Minibinder variants against Sm D2

The target was small nuclear ribonucleoprotein Sm D2 from Basidiomycota.

Target sequence: MSQYVNVPRSDLDEGQLRELEQYEIAQGPLSVLQQAVRNHSQVLISLRNNKKLLARVKAFDRHSNMVLENVKEMWTEVPKSKSKKPVHKDRFISKMFLRGDSVVLVLRNIA

Starting binder: SPRRLSPSERRQALILAALSPEEREEFLRFVAAGGRPSDDPSDGFYRELYEIFREIDPNFSVELLRELVRIIREQ

In silico complex, binder last:
């Protein structure tokens, strides 16, 4: 178990941050979600459809299904014309259900 | 085949399909009890989910939930 899970990220050096990141990846989303609900903190969620969510976790279950609030959904659209650059988009969702099977990665958002 | 679901019912059914069969039954019991939380902190997920179901359709009812759960189980 990483000893750095409850330490503010600003108090961690690069080696400690690397250890924390490996621990959070190895533990999967449940430990990060439990801490996020407990601490009222935001998480960054990567989805299988390449969208990302920055959100507060209100509640979750053992299958990583989540109820999220204050969600910033972010994605990149690639134009059909290859000569055009990708466009970054976002939208706000006040509250949503997220299926656990769509989640690739969950990280604490310390900032 | 199941009856044609409205767009709101379809969104609710998609959420239910993401839950395990046990979680669907737990949610049904929670809603049937009037949607009131117990003193058990573990009821928080179903309370938040119930609020989403009501936001999708303010006319959401336990009778609709029973119907949707039955439809999902039979598919």
């Amino acid at each position: 178990m990483s000893q750095y899970v409850n330490v503010p990220r600003s108090d961690l050096d690069e080696g400690q941050l690397r250890e924390l990141e490996q621990y959070e990846i190895a533990q999967g989303p449940l430990s990060v979600l439990q801490q996020a609900v407990r601490n009222h903190s935001q998480v960054l969620i990567s989805l299988r459809n390449n969208k990302k969510l920055l959100a507060r976790v209100k509640a979750f279950d053992r299958h990583s299904n989540m109820v999220l609030e204050n969600v910033k959904e972010m994605w990149t659209e690639v134009p059909k014309s290859k000569s055009k650059k990708p466009v970054h988009k976002d939208r706000f969702i006040s509250k949503m259900f997220l299926r656990g099977d769509s989640v690739v990665l969950v990280l604490r958002n310390i900032a | 085949s199941p009856r044609r679901l409205s767009p709101s019912e379809r969104r609710q059914a998609l959420i239910l399909a993401a839950l395990s069969p046990e979680e669907r039954e737990e949610f049904l019991r929670f809603v049937a009890a009037g949607g009131r939380p117990s003193d058990d902190p573990s009821d928080g997920f179903y309370r938040e989910l119930y609020e989403i179901f009501r936001e999708i359709d303010p006319n959401f009812s336990v009778e609709l939930l029973r119907e949707l759960v039955r439809i999902i189980r039979e598919q």

All structures and binding outcomes here were predicted by computation, and none was measured.

1. F45D ranked lower than the starting design, which served as the first reference. Binder Phe45, on helix 3, had rested against a strand surface formed by target Ala59, Phe60, Asp61, Asn65, Val67 and Phe97. With aspartate there, no reliable complex was predicted. The edit probably cost a broad nonpolar contact while bringing a negative charge close to target Asp61.

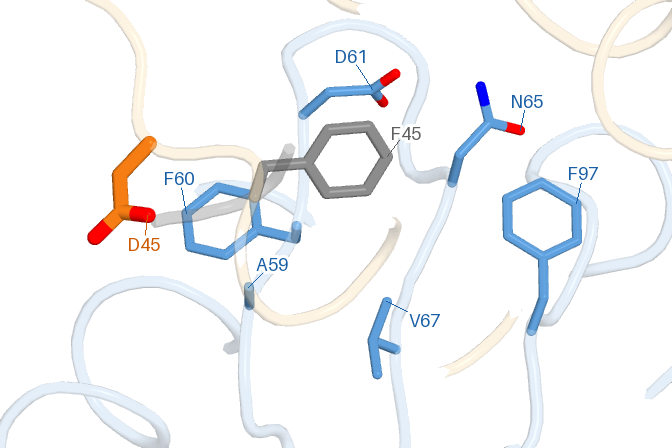
F45D is shown with the old side chain in gray, the new one in orange, and target Ala59, Phe60, Asp61, Asn65, Val67 and Phe97 in blue. Dashes in these pictures mark polar contacts in a single prediction; the text follows the consensus of the predictions, so the two can differ.

2. L14E+G44V+F45M was expected to hurt. In the reference, binder Leu14 on helix 1 had no consistent target contact, and Gly44 on helix 3 only grazed target Ala59. Methionine kept position 45 nonpolar but replaced a flat ring with a flexible chain. The mutant could not be placed with confidence, and the effects of its edits could not be separated.

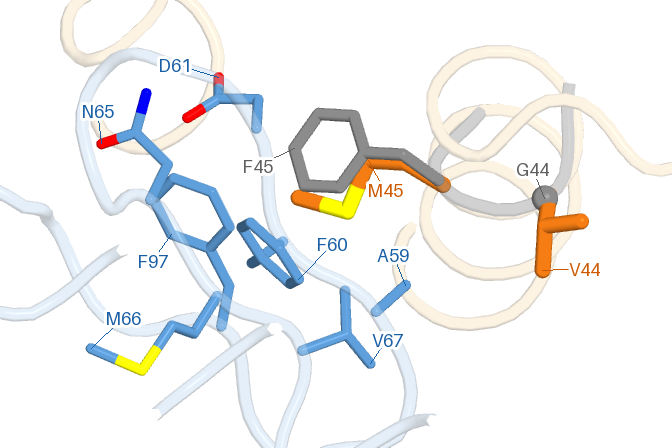
F45M and G44V are shown near target residues including Ala59, Phe60, Met66 and Phe97.

3. E51D ranked below the reference. Binder Glu51, on helix 3, had only just reached target Lys95. Aspartate kept the charge on a shorter side chain, so reach toward the lysine may have mattered. So faint a contact did not fully explain why the mutant's placement became uncertain.

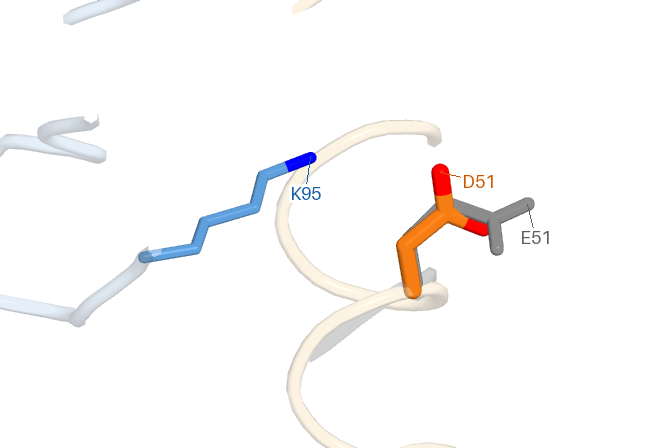
E51D is shown beside target Lys95.

4. I15A was expected to hurt binding. Binder Ile15 had pressed against target Phe97 from helix 1, and the alanine mutant gave no dependable bound structure. A methyl group was probably too small to cover the aromatic ring as isoleucine had.

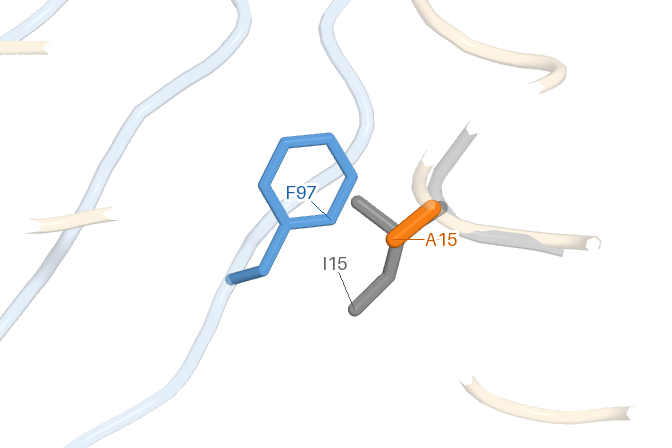
I15A is shown beside target Phe97.

5. With F45H, the design ranked lower. Histidine retained a flat ring at binder position 45, but a smaller and more polar one. It likely made a poorer partner for target Ala59, Val67 and Phe97, although the predicted complex was too uncertain to show its contacts.

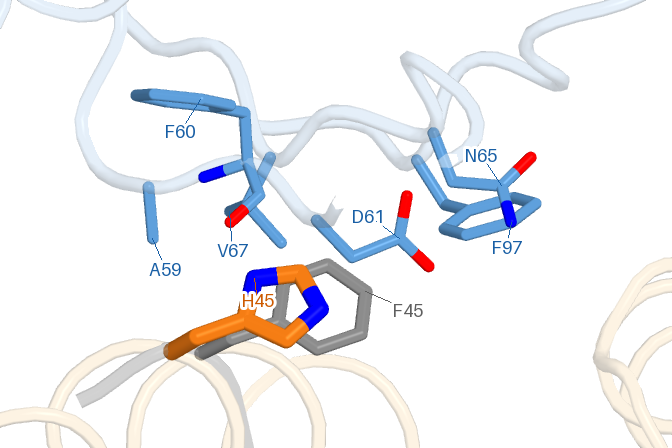
F45H is shown against target Ala59, Phe60, Asp61, Asn65, Val67 and Phe97.

6. F45Y was expected to hurt, and it left the binding mode unresolved. Tyrosine added only a hydroxyl to the binder's ring. The result suggested that the target surface around Phe60 and Asn65 offered either too little room for that group or no suitable hydrogen-bond partner.

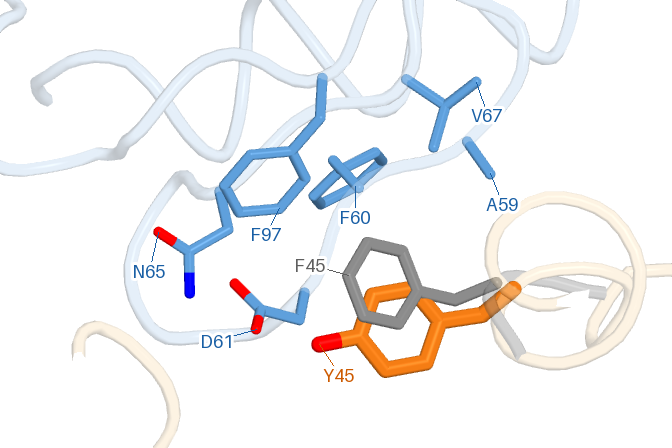
F45Y is shown with the target patch that includes Phe60, Asp61 and Asn65.

7. L19F+V31A+E48A ranked lower than the reference. Binder Leu19, in a loop, had brushed target Asp61 and Asn65, while Val31 on helix 2 had no regular target partner. Binder Glu48, on helix 3, had lain against target Lys58, Ala59 and Val67 and formed salt bridges with Lys58 and Lys95. No trustworthy complex emerged, and this mutant alone could not show which edit was responsible.

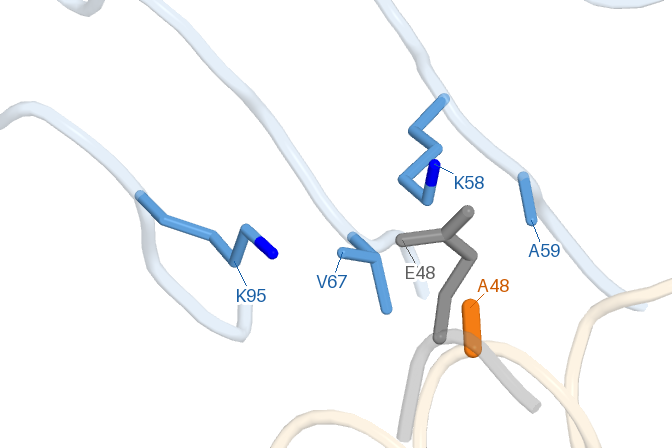
E48A is shown with target Lys58, Ala59, Val67 and Lys95.

8. S20E+E23H+I52R was expected to hurt. Binder Ser20, in a loop, had lightly touched target His63, and Glu23 on helix 2 had leaned on that histidine near the like-charged target Asp61. Binder Ile52, on helix 3, had sat against target Val67, Lys95 and Phe97. Arginine plausibly suited that largely nonpolar site and its lysine poorly, but the edit was not isolated and the new contacts were uncertain.

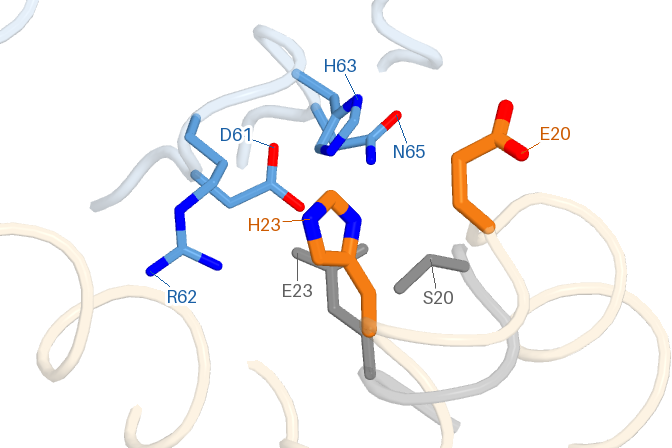
E23H and S20E are shown near target Asp61, Arg62, His63 and Asn65.

9. F45I ranked lower, leaving the starting design as the reference. Isoleucine was nonpolar, yet it gave no convincing complex. Taken with the earlier edits at binder position 45, this implied that the target's strand surface favored phenylalanine's broad, flat shape as well as its hydrophobicity.

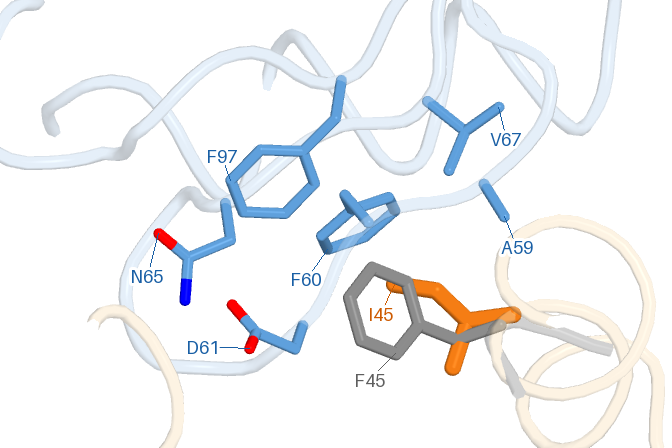
F45I is shown facing target Ala59, Phe60, Asp61, Asn65, Val67 and Phe97.

10. E48A on its own ranked far higher and became the reference. Binder Ala48 still touched target Lys58 and Val67, but gave up the Ala59 contact and the salt bridges to Lys58 and Lys95. Elsewhere, binder Glu51 gained a salt bridge to target Lys95, binder Glu23 gained packing and a salt bridge with target Arg62, and binder Phe45 lost contact with target Val67. A small side chain may have let helix 3 settle more comfortably, with other glutamates supplying the charge pairs. In hindsight, the drop in mutant 7 pointed to L19F, V31A or their combination with this edit.

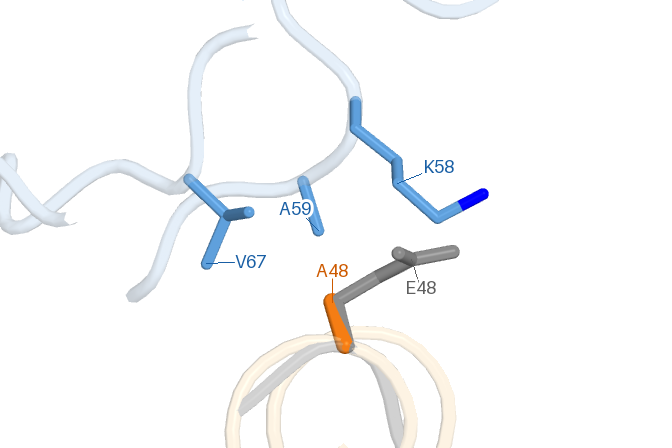
E48A is shown beside target Lys58, Ala59 and Val67.

11. L14E+E23A+E51R, made on the Ala48 reference, ranked far lower. Binder Leu14 had only skimmed target Arg99. The other edits removed the salt bridge from binder Glu23 to target Arg62 and reversed the charge that had paired binder Glu51 with target Lys95. Either loss could have contributed, but the mutant had no well-defined placement and neither edit was isolated.

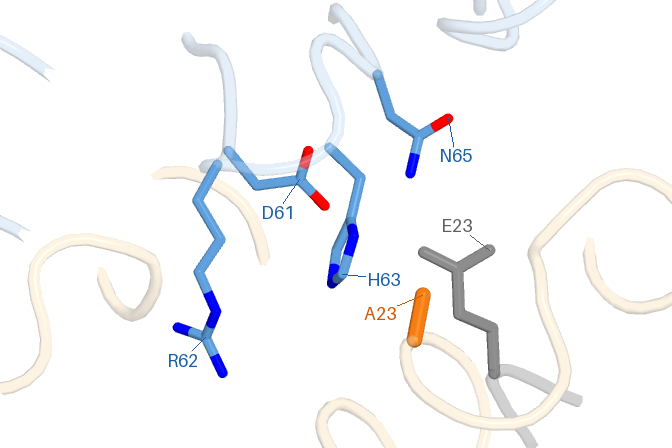
E23A is shown with target Asp61, Arg62, His63 and Asn65.

12. E51M was expected to hurt greatly. Methionine offered length at binder position 51 but could not keep the salt bridge to target Lys95, and the bound arrangement became uncertain. Together with E51D, this suggested that the position needed both a negative charge and glutamate's reach.

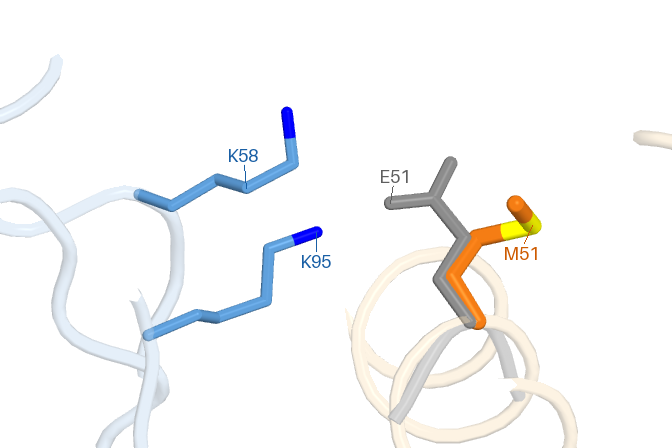
E51M is shown near target Lys58 and Lys95.

13. L19R ranked far below the reference. Binder Leu19 had made only glancing contact with target Asp61, Asn65 and Phe97, and the arginine mutant yielded no credible complex. A long, charged side chain may have fitted poorly in this loop, but such light contacts did not account for the size of the drop.

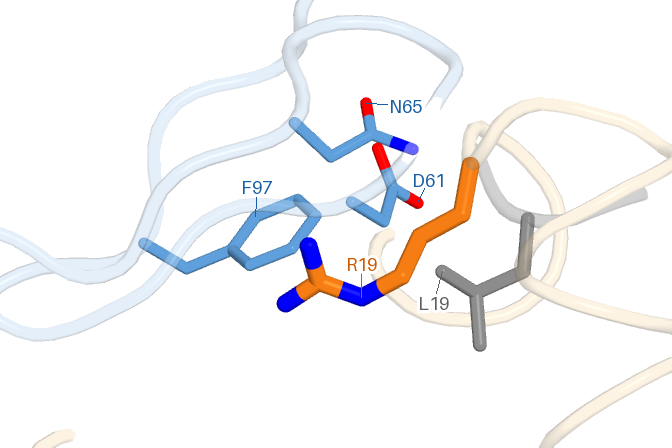
L19R is shown with target Asp61, Asn65 and Phe97.

14. For E22K+E51L+E55D, the ranking was much lower. Binder Glu22, on helix 2, had grazed target Arg62, while Glu51 and Glu55 on helix 3 had formed salt bridges with target Lys95. The edits reversed the first charge, removed the second and shortened the side chain bearing the third. Poorer pairing with these basic residues was a likely cause, though the new contacts were unresolved and no single edit could be blamed.

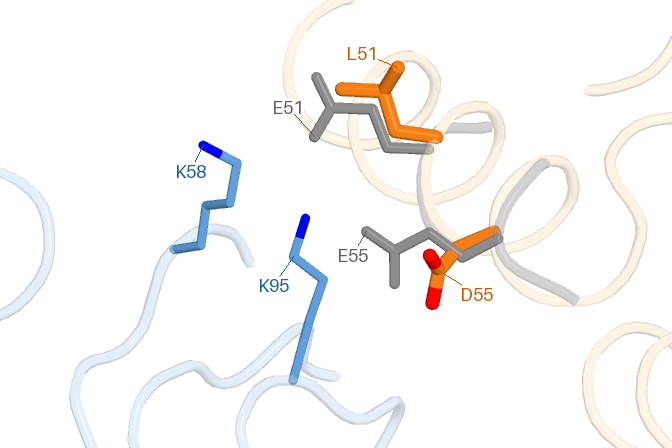
E55D and E51L are shown near target Lys58 and Lys95.

15. S42M was expected to help greatly, and it joined E48A in the reference. Binder Ser42, on helix 3, had made no lasting target contact, whereas methionine lay against target Asp61. Its longer, flexible side chain probably extended the packed surface near binder Phe45. The gain came even though target Arg62 lost its packing with binder Glu23 and a salt bridge with binder Glu26.

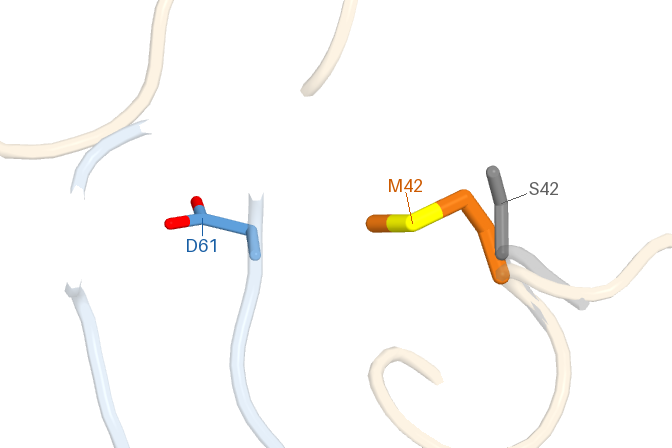
S42M is shown beside target Asp61.

16. F45V+A48L+I52V ranked far lower than that reference and could not be positioned reliably. All three edits fell on helix 3. They removed the binder's ring from target Ala59, Phe60, Asp61 and Asn65, added bulk facing target Lys58 and Val67, and shortened the side chain that had met target Val67, Lys95 and Met96. Earlier mutants made the first two changes plausible causes, without establishing their shares.

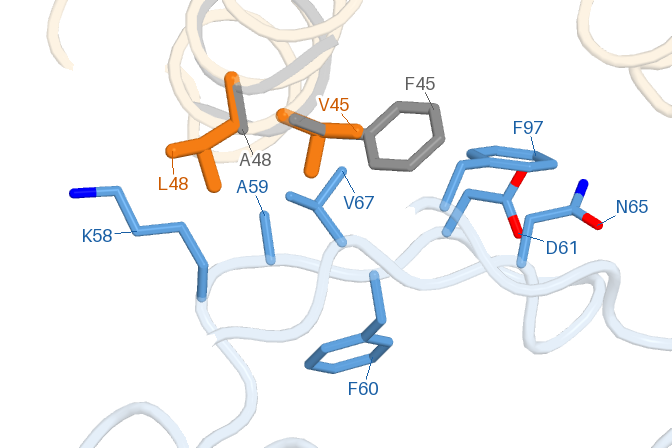
F45V and A48L are shown against target residues including Lys58, Phe60, Val67 and Phe97.

17. A13L+L14R+I52L ranked higher, and all three edits were carried forward. On helix 1, binder Leu13 had no persistent target contact, like the alanine before it, and Arg14 brushed target Arg99 as leucine had. Binder Leu52 kept the contact with target Lys95 but exchanged Val67 and Met96 for Phe97. Binder Leu19 also settled against that ring, while binder Ala18 lost a backbone hydrogen bond to target Asn65. Fuller enclosure of target Phe97 may have explained the gain, but the credit belonged to the set.

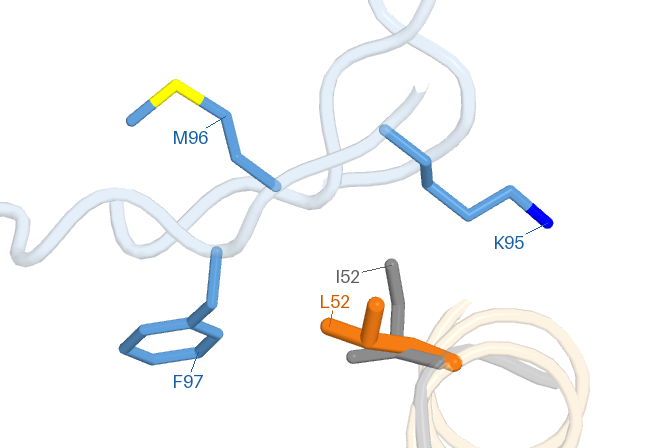
I52L is shown with target Lys95, Met96 and Phe97.

The best design overall was mutant 17, which carried A13L+L14R+S42M+E48A+I52L. It ranked far higher than the start, and its interface was predicted with confidence.

Final binder: SPRRLSPSERRQLRILAALSPEEREEFLRFVAAGGRPSDDPMDGFYRALYELFREIDPNFSVELLRELVRIIREQ

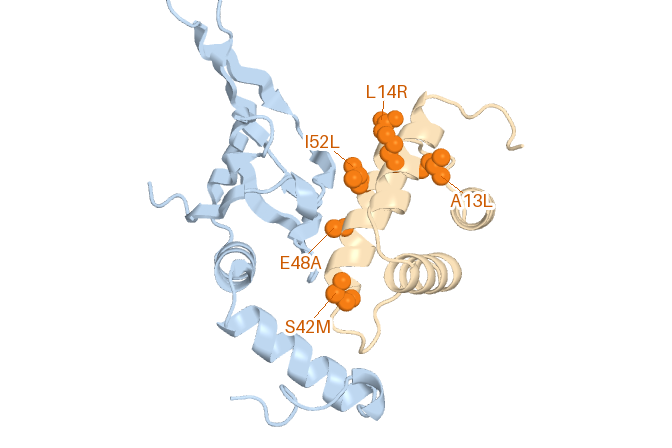
The whole final complex is shown with the target in pale blue, the binder in pale orange and the side chains that differ from the start as orange spheres.

The predictions favored a binder that covered the target's strands with closely fitting nonpolar side chains. Binder position 45 did best with phenylalanine, lying over target Ala59, Phe60, Asp61 and Asn65. Nearby, they favored a small alanine at binder position 48 against target Val67, even at the cost of glutamate's salt bridges, and a methionine at 42 reaching target Asp61. Binder Ile15, Ala18, Leu19, Leu49 and Leu52 surrounded target Phe97, although positions 18 and 49 were never varied. Glutamates at binder positions 51 and 55 paired with target Lys95, with the firmer evidence at 51.

The changes to avoid, by these predictions, were replacing binder Phe45 even with tyrosine, trimming Ile15 to alanine, putting arginine at 19, and shortening or neutralizing Glu51. Leucine at 48 and arginine or valine at 52 also appeared unfavorable, but they were tried only alongside other edits.